Student: This site on Copper-exporting P-type ATPase A from Bacteroidales is largely helical, with lysines and acidic residues surrounding a tryptophan. How does an antibody Fv cover such a surface when burying a charge costs it its water?

The target is: MKTRKLFLFAISLLLFGLTANAQEKKNGKQKKDVVTFTVNMTCDNCKKRIEKNVSWEKGVKDLRVDLEKKAVTITYNPQKTTKEKLKTTIEKLEYTCEIAE

The starting Fv is: VH: QVQLVQSGAEVKKPGASVKVSCKGSGYTDDKFISHWVRQAPGQRLEWIGEIFSPSFIMYYNQKFKGRVTLTVDISASTAYMELSSLRSEDTAVYYCARPRDPRDRIGGLAVWGQGTLVTVSS VL: DVVMTQSPLSLPVTPGEPASISCRSSQSIFSPILWFGWNWYLQKPGQSPQLLIYGVSKRFSGVPDRFSGSGSGTDFTLKISRVEAEDVGVYYCMQDFTTFSTFGQGTKVEIK

Tutor: We can compare mutations with the parent sequence, meaning the best design so far. Every structure and binding effect here is computed, not measured. Binder residues are labelled heavy or light, and numbering runs sequentially along each chain.

Student: If the parent sequence acquires heavy p.Pro54Asn, which way does binding move?

Tutor: Downward, in the prediction. Heavy Pro54 in CDR-H2 only grazes target Ser55, Val60, Lys61 and Asp62, yet with asparagine no reliable binding geometry emerges. Proline's rigid ring may hold the loop in shape, and it stays.

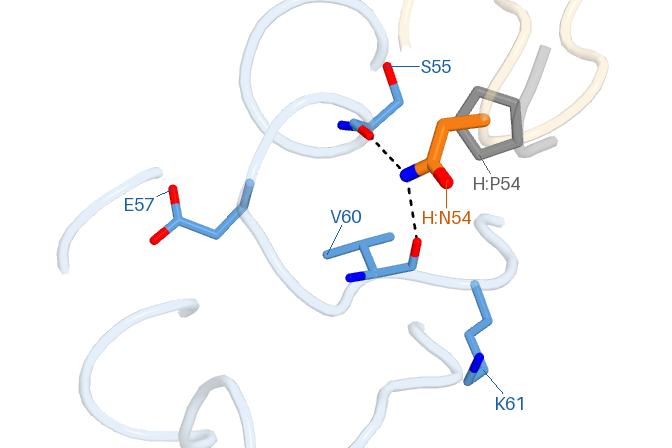
Heavy p.Pro54Asn is shown near target Ser55, Glu57, Val60 and Lys61, with the old side chain gray, the new one orange and the target blue. Only one of the repeated predictions is pictured each time, with dashes for its possible hydrogen bonds; the discussion ignores those that don't recur across predictions.

Student: Does heavy p.Gly107Phe outperform the parent sequence?

Tutor: Yes, by a large predicted margin. The glycine in CDR-H3 has no consistent target contact, whereas phenylalanine rests against target Lys52, Asn53 and Trp56. Its ring plausibly fills empty space beside the indole and the lysine's hydrocarbon stem. Heavy Lys31 and Arg105 also gain hydrogen bonds to the target backbone, at Ser55 and Asn53 respectively. This mutation is carried forward.

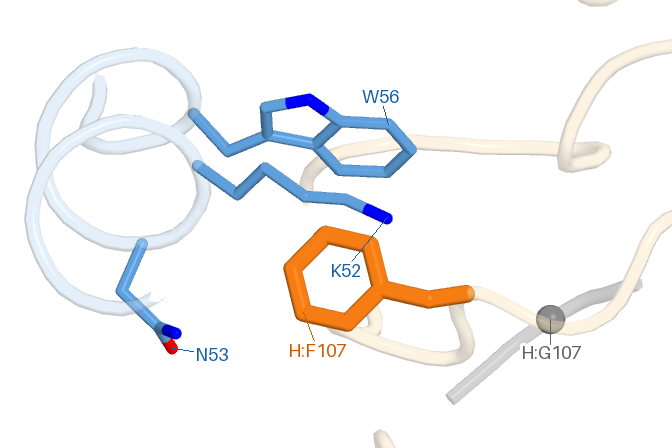
Heavy p.Gly107Phe is shown with target Lys52, Asn53 and Trp56.

Student: Would heavy p.Ile57Glu with heavy p.Tyr59Phe raise or lower binding?

Tutor: Lower it sharply, the prediction says, so neither is kept. In CDR-H2, heavy Ile57 lies against target Glu51. Glutamate there forms a salt bridge with target Lys47 but brings like charge close to Glu51. Heavy Phe59 still touches target Lys48 but lacks the hydroxyl that bonds to Glu51, and heavy Ser55 loses its hydrogen bonds. Either mutation could be responsible.

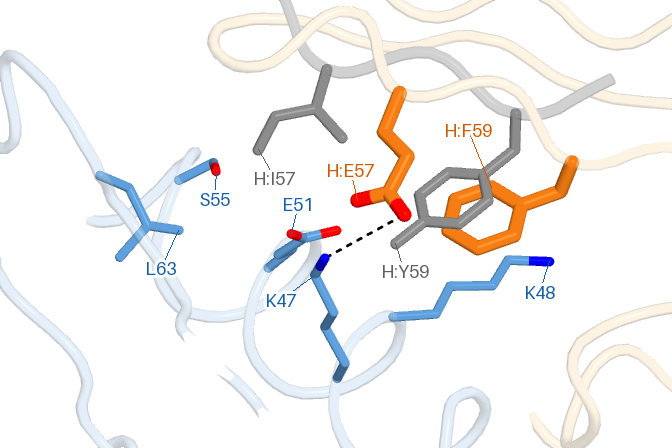
Heavy p.Ile57Glu and p.Tyr59Phe are shown with target Lys47, Lys48 and Glu51.

Student: Where does heavy p.Ile57Lys land?

Tutor: Far below the parent sequence in predicted binding. Lysine still lies against target Glu51 but forms no salt bridge, and heavy Arg105 loses its bond to the target Asn53 backbone. I infer that this position suits a branched hydrophobic side chain, despite its acidic neighbor.

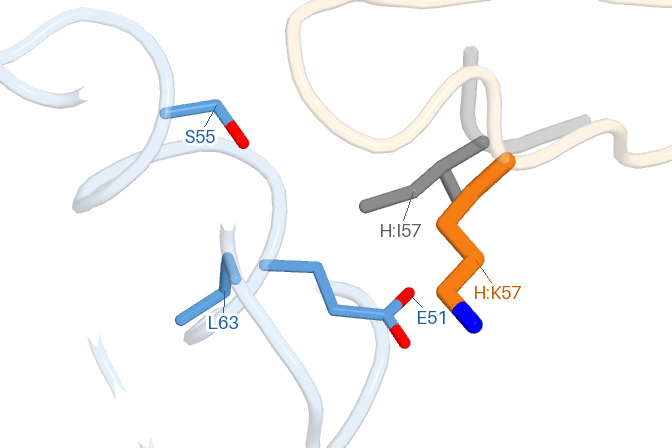
Heavy p.Ile57Lys is shown with target Glu51, Ser55 and Leu63.

Student: Is heavy p.Pro102Phe with light p.Phe97Asn likely to hurt the interaction?

Tutor: No, it is predicted to stay about the same. Either ring at heavy position 102 meets target Trp56. Light Phe97 in CDR-L3 skims target Asn45 and Arg49, while the asparagine bonds to Arg49 through its backbone. Light Trp35 also reaches target Asn53. The added contacts bring no clear advantage, and the parent sequence stands.

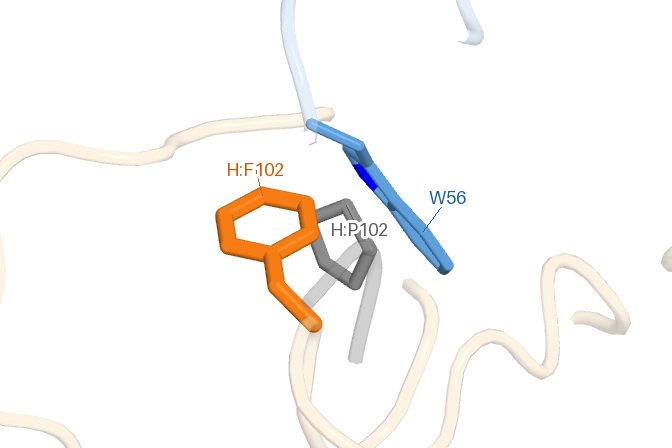
Heavy p.Pro102Phe is shown with target Trp56.

Student: Tell me if heavy p.Ser55Glu with heavy p.Pro102Tyr compromises binding.

Tutor: Yes, predicted binding suffers severely. Heavy Ser55 normally hydrogen-bonds to target Asp62 and the Leu63 backbone, while heavy Pro102 touches target Trp56. The variant cannot be placed with confidence and is dropped. Repulsion between glutamate and Asp62 is plausible, but this trial does not isolate it.

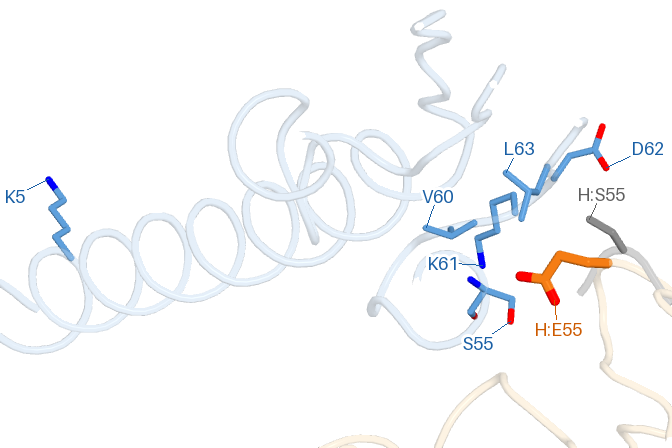
Heavy p.Ser55Glu is shown with target Lys61, Asp62 and Leu63.

Student: Which way does binding move with heavy p.Tyr59Ile?

Tutor: Steeply downward, as modelled. The tyrosine both leans on target Lys48 and hydrogen-bonds to target Glu51. Isoleucine yields no dependable complex, perhaps because it has neither the reach nor the hydroxyl. Tyrosine stays.

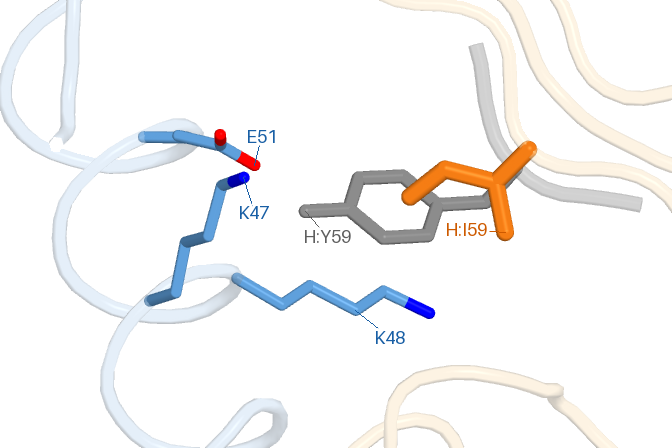
Heavy p.Tyr59Ile is shown with target Lys47, Lys48 and Glu51.

Student: Does heavy p.Ser55Asn outperform the parent sequence?

Tutor: No, it is predicted to underperform. Asparagine keeps the bond to the target Leu63 backbone but loses the one to Asp62, and heavy Arg105 lets go of the target Asn53 backbone. Serine's small hydroxyl seems better sized to serve both partners on that strand.

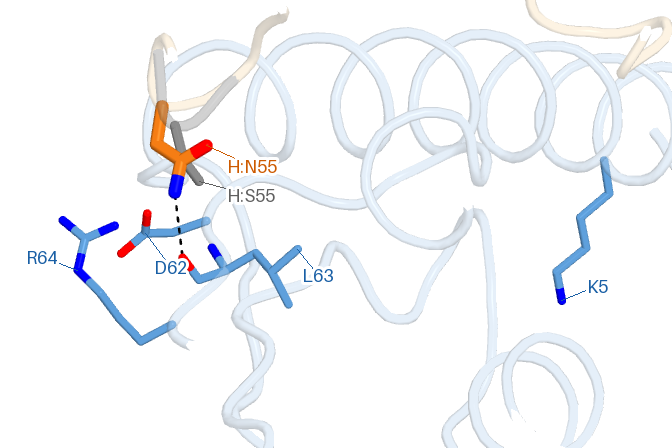
Heavy p.Ser55Asn is shown with target Asp62, Leu63 and Arg64.

Student: Would heavy p.Tyr59Gly with light p.Thr98Ser raise or lower binding?

Tutor: The pair is expected to lower it greatly and is discarded. Glycine gives up the tyrosine's contacts with target Lys48 and Glu51. Light Ser98 retains the threonine's backbone bond to Lys48 but not its packing against target Asn45. Heavy Ser55 also loses both hydrogen bonds. Removing the tyrosine is a likely cause, given the isoleucine result, though both mutations may contribute.

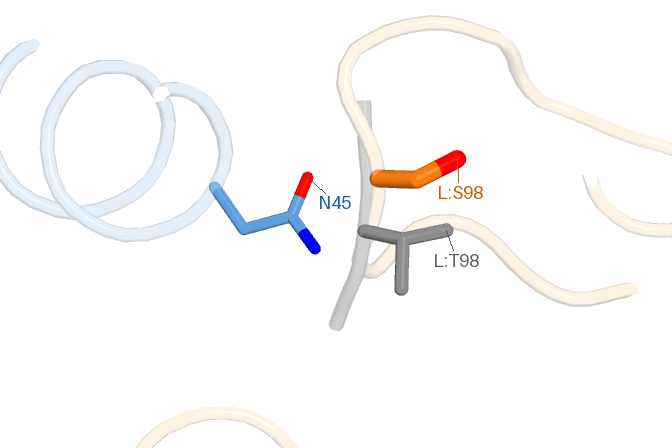
Light p.Thr98Ser is shown with target Asn45.

Student: Where does heavy p.Ile106Phe land?

Tutor: Below the parent sequence, by prediction. Neither side chain keeps contact with the target, so direct contacts do not explain it. Neighboring heavy Arg105 loses its bond to the target Asn53 backbone, which may reflect a disturbed CDR-H3.

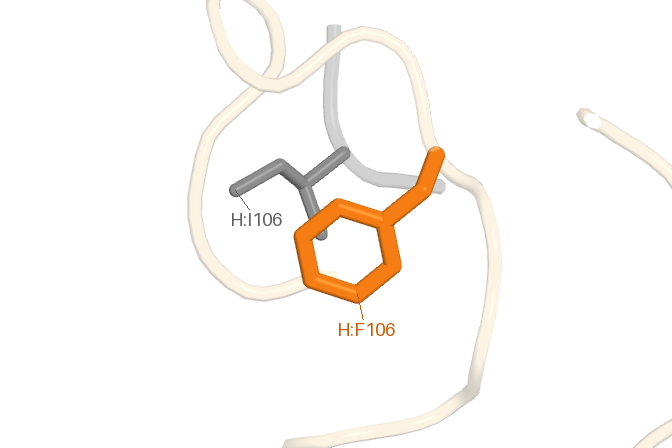
Heavy p.Ile106Phe is shown with no target residue near enough to draw.

Student: Is heavy p.Ser55Asp with light p.Thr98Phe likely to hurt?

Tutor: Yes, computed binding falls, and neither is retained. Aspartate trades serine's two hydrogen bonds for a negative charge near target Asp62. Light Phe98 still touches target Asn45 but loses the backbone bond to Lys48, while light Thr99 stops packing against target Asp44 and Lys48. The cost could come from either chain.

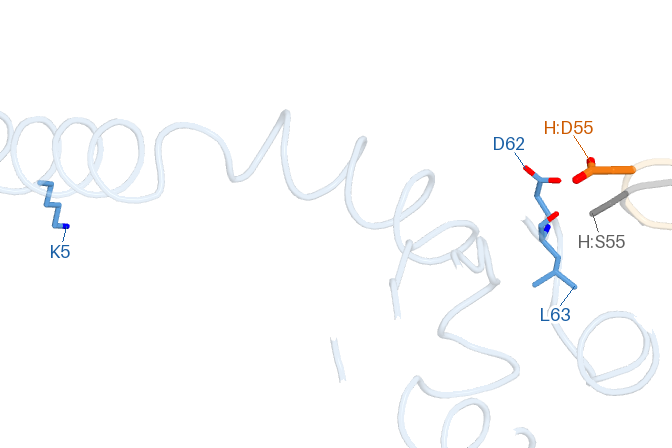
Heavy p.Ser55Asp is shown with target Lys5, Asp62 and Leu63.

Student: Tell me if heavy p.Glu50Val with light p.Thr98Gln compromises binding.

Tutor: Yes, heavily in the prediction, so the parent sequence stands. Heavy Glu50 forms salt bridges with target Lys48 and Lys52, and light Thr98 contacts target Asn45 and Lys48. The variant has no trustworthy bound structure. Valine cannot balance those lysines, which may explain the drop, although the glutamine is not tested separately.

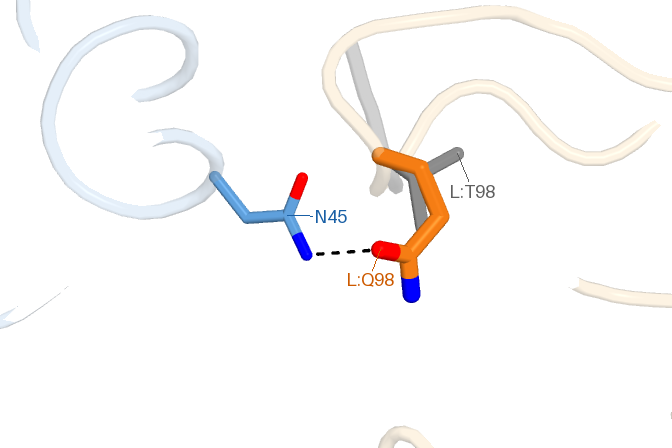
Light p.Thr98Gln is shown with target Asn45.

Student: Which way does binding move with heavy p.Phe52Trp and heavy p.Pro99Phe?

Tutor: Downward, as computed, and both are set aside. Heavy Phe52 covers target Glu51, Lys52 and Ser55, but tryptophan keeps only the first two. Heavy Phe99 loses the proline's contact with target Trp56. The binder shifts, and the salt bridge from heavy Glu50 to target Lys52 breaks. Together, the larger rings may crowd a snug interface.

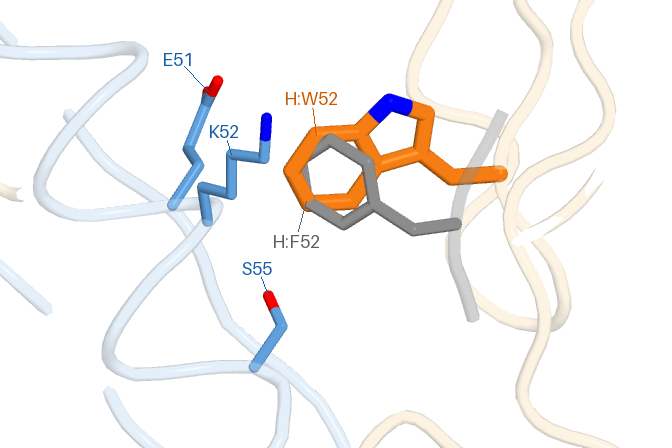
Heavy p.Phe52Trp is shown with target Glu51, Lys52 and Ser55.

Student: Does heavy p.Ile33Phe with heavy p.Asp101Arg outperform the parent sequence?

Tutor: Yes, it is predicted to outperform, and both are carried forward. In CDR-H1, heavy Ile33 touches target Trp56, and phenylalanine extends that contact to target Ser55. Heavy position 101 only brushes Trp56 with either residue. Broader packing is a reasonable explanation, but the charge reversal could matter too, and this trial cannot divide the credit.

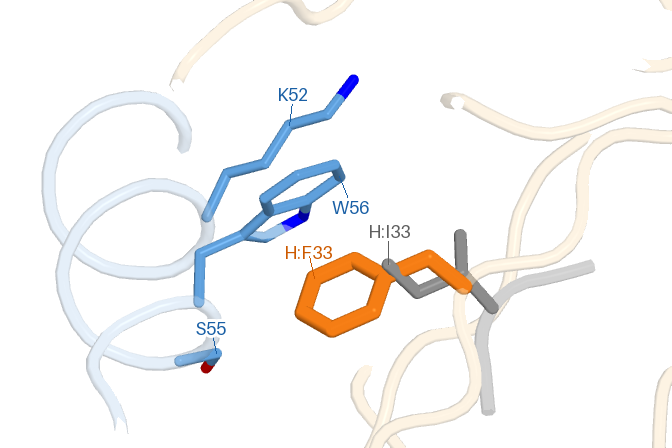
Heavy p.Ile33Phe is shown with target Lys52, Ser55 and Trp56.

Student: Would light p.Ile33Phe raise or lower binding?

Tutor: Neither; predicted binding is about level, so it is not adopted. Light Ile33 in CDR-L1 meets target Leu93 and Glu94. Phenylalanine keeps only Glu94, while light Trp35 picks up Leu93, apparently an even exchange.

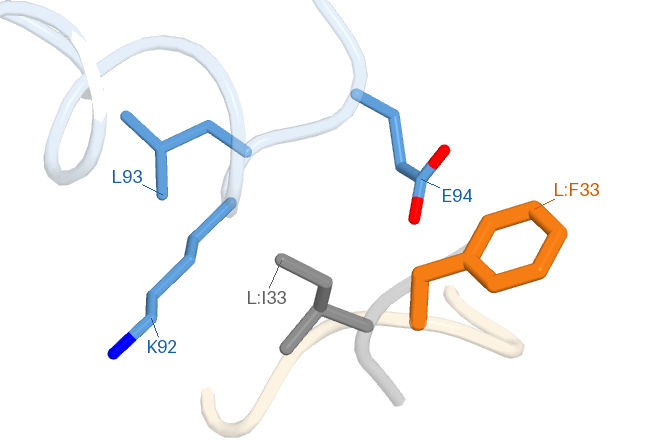
Light p.Ile33Phe is shown with target Lys92, Leu93 and Glu94.

Student: Where does heavy p.Pro54Lys with light p.Thr98Ser land?

Tutor: Far below the parent sequence in modelled binding. Heavy Pro54 now nestles against target Ser55, Val60 and Lys61, whereas lysine makes no lasting contact. Light Ser98 exchanges packing against target Asn45 for a backbone bond to Lys48. Light Asp96 gains a salt bridge with Lys48, but heavy Phe52 leaves target Glu51 and Lys52 for Trp56. This again fits a shaping role for proline, though the serine may share the blame.

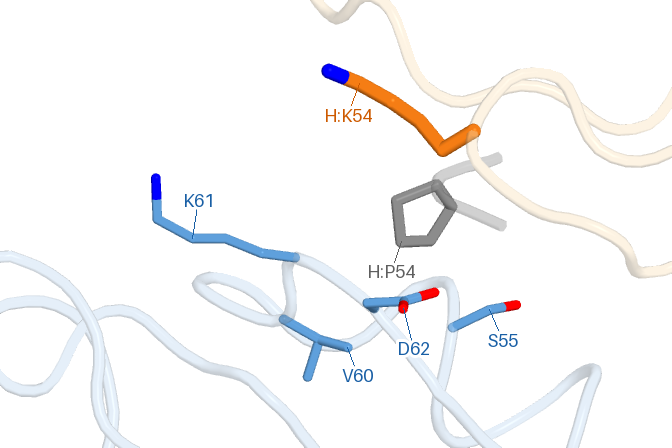
Heavy p.Pro54Lys is shown with target Ser55, Val60, Lys61 and Asp62.

Student: Which design is best overall?

Tutor: The one carrying heavy p.Ile33Phe, p.Asp101Arg and p.Gly107Phe. Its predicted binding is far better than that of the starting Fv, with moderate confidence in the interface.

Its sequence is: VH: QVQLVQSGAEVKKPGASVKVSCKGSGYTDDKFFSHWVRQAPGQRLEWIGEIFSPSFIMYYNQKFKGRVTLTVDISASTAYMELSSLRSEDTAVYYCARPRRPRDRIFGLAVWGQGTLVTVSS VL: DVVMTQSPLSLPVTPGEPASISCRSSQSIFSPILWFGWNWYLQKPGQSPQLLIYGVSKRFSGVPDRFSGSGSGTDFTLKISRVEAEDVGVYYCMQDFTTFSTFGQGTKVEIK

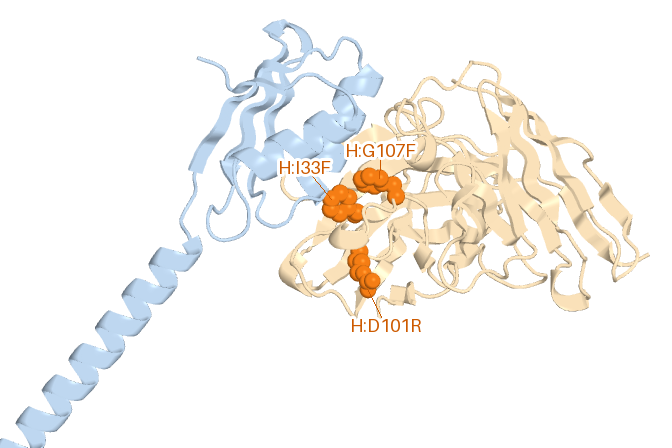
The final complex shows the target in pale blue and the binder in pale orange, with side chains that differ from the start as orange spheres.

Student: What does this target want from a binder?

Tutor: The predictions favor rings around target Trp56: heavy Phe107, which has the clearest support, heavy Pro99 and Pro102, and heavy Phe33, tested only alongside Arg101. They favor an acid at heavy position 50 for target Lys48 and Lys52, with heavy Phe52, hydrophobic Ile57 and hydrogen-bonding Tyr59 around target Glu51. Rigid heavy Pro54 and small, polar heavy Ser55 suit the target's strand. Heavy Lys31 and Arg105 bond to the target backbone, while light Thr98 and Thr99 cover the region around target Asn45.

They disfavor charge at heavy position 57, acids near target Asp62, replacing heavy Pro54 or Tyr59, and extra bulk at heavy position 106 or at 52 and 99 together. An added ring looks most promising where it reaches uncovered target surface and leaves the existing polar contacts in place.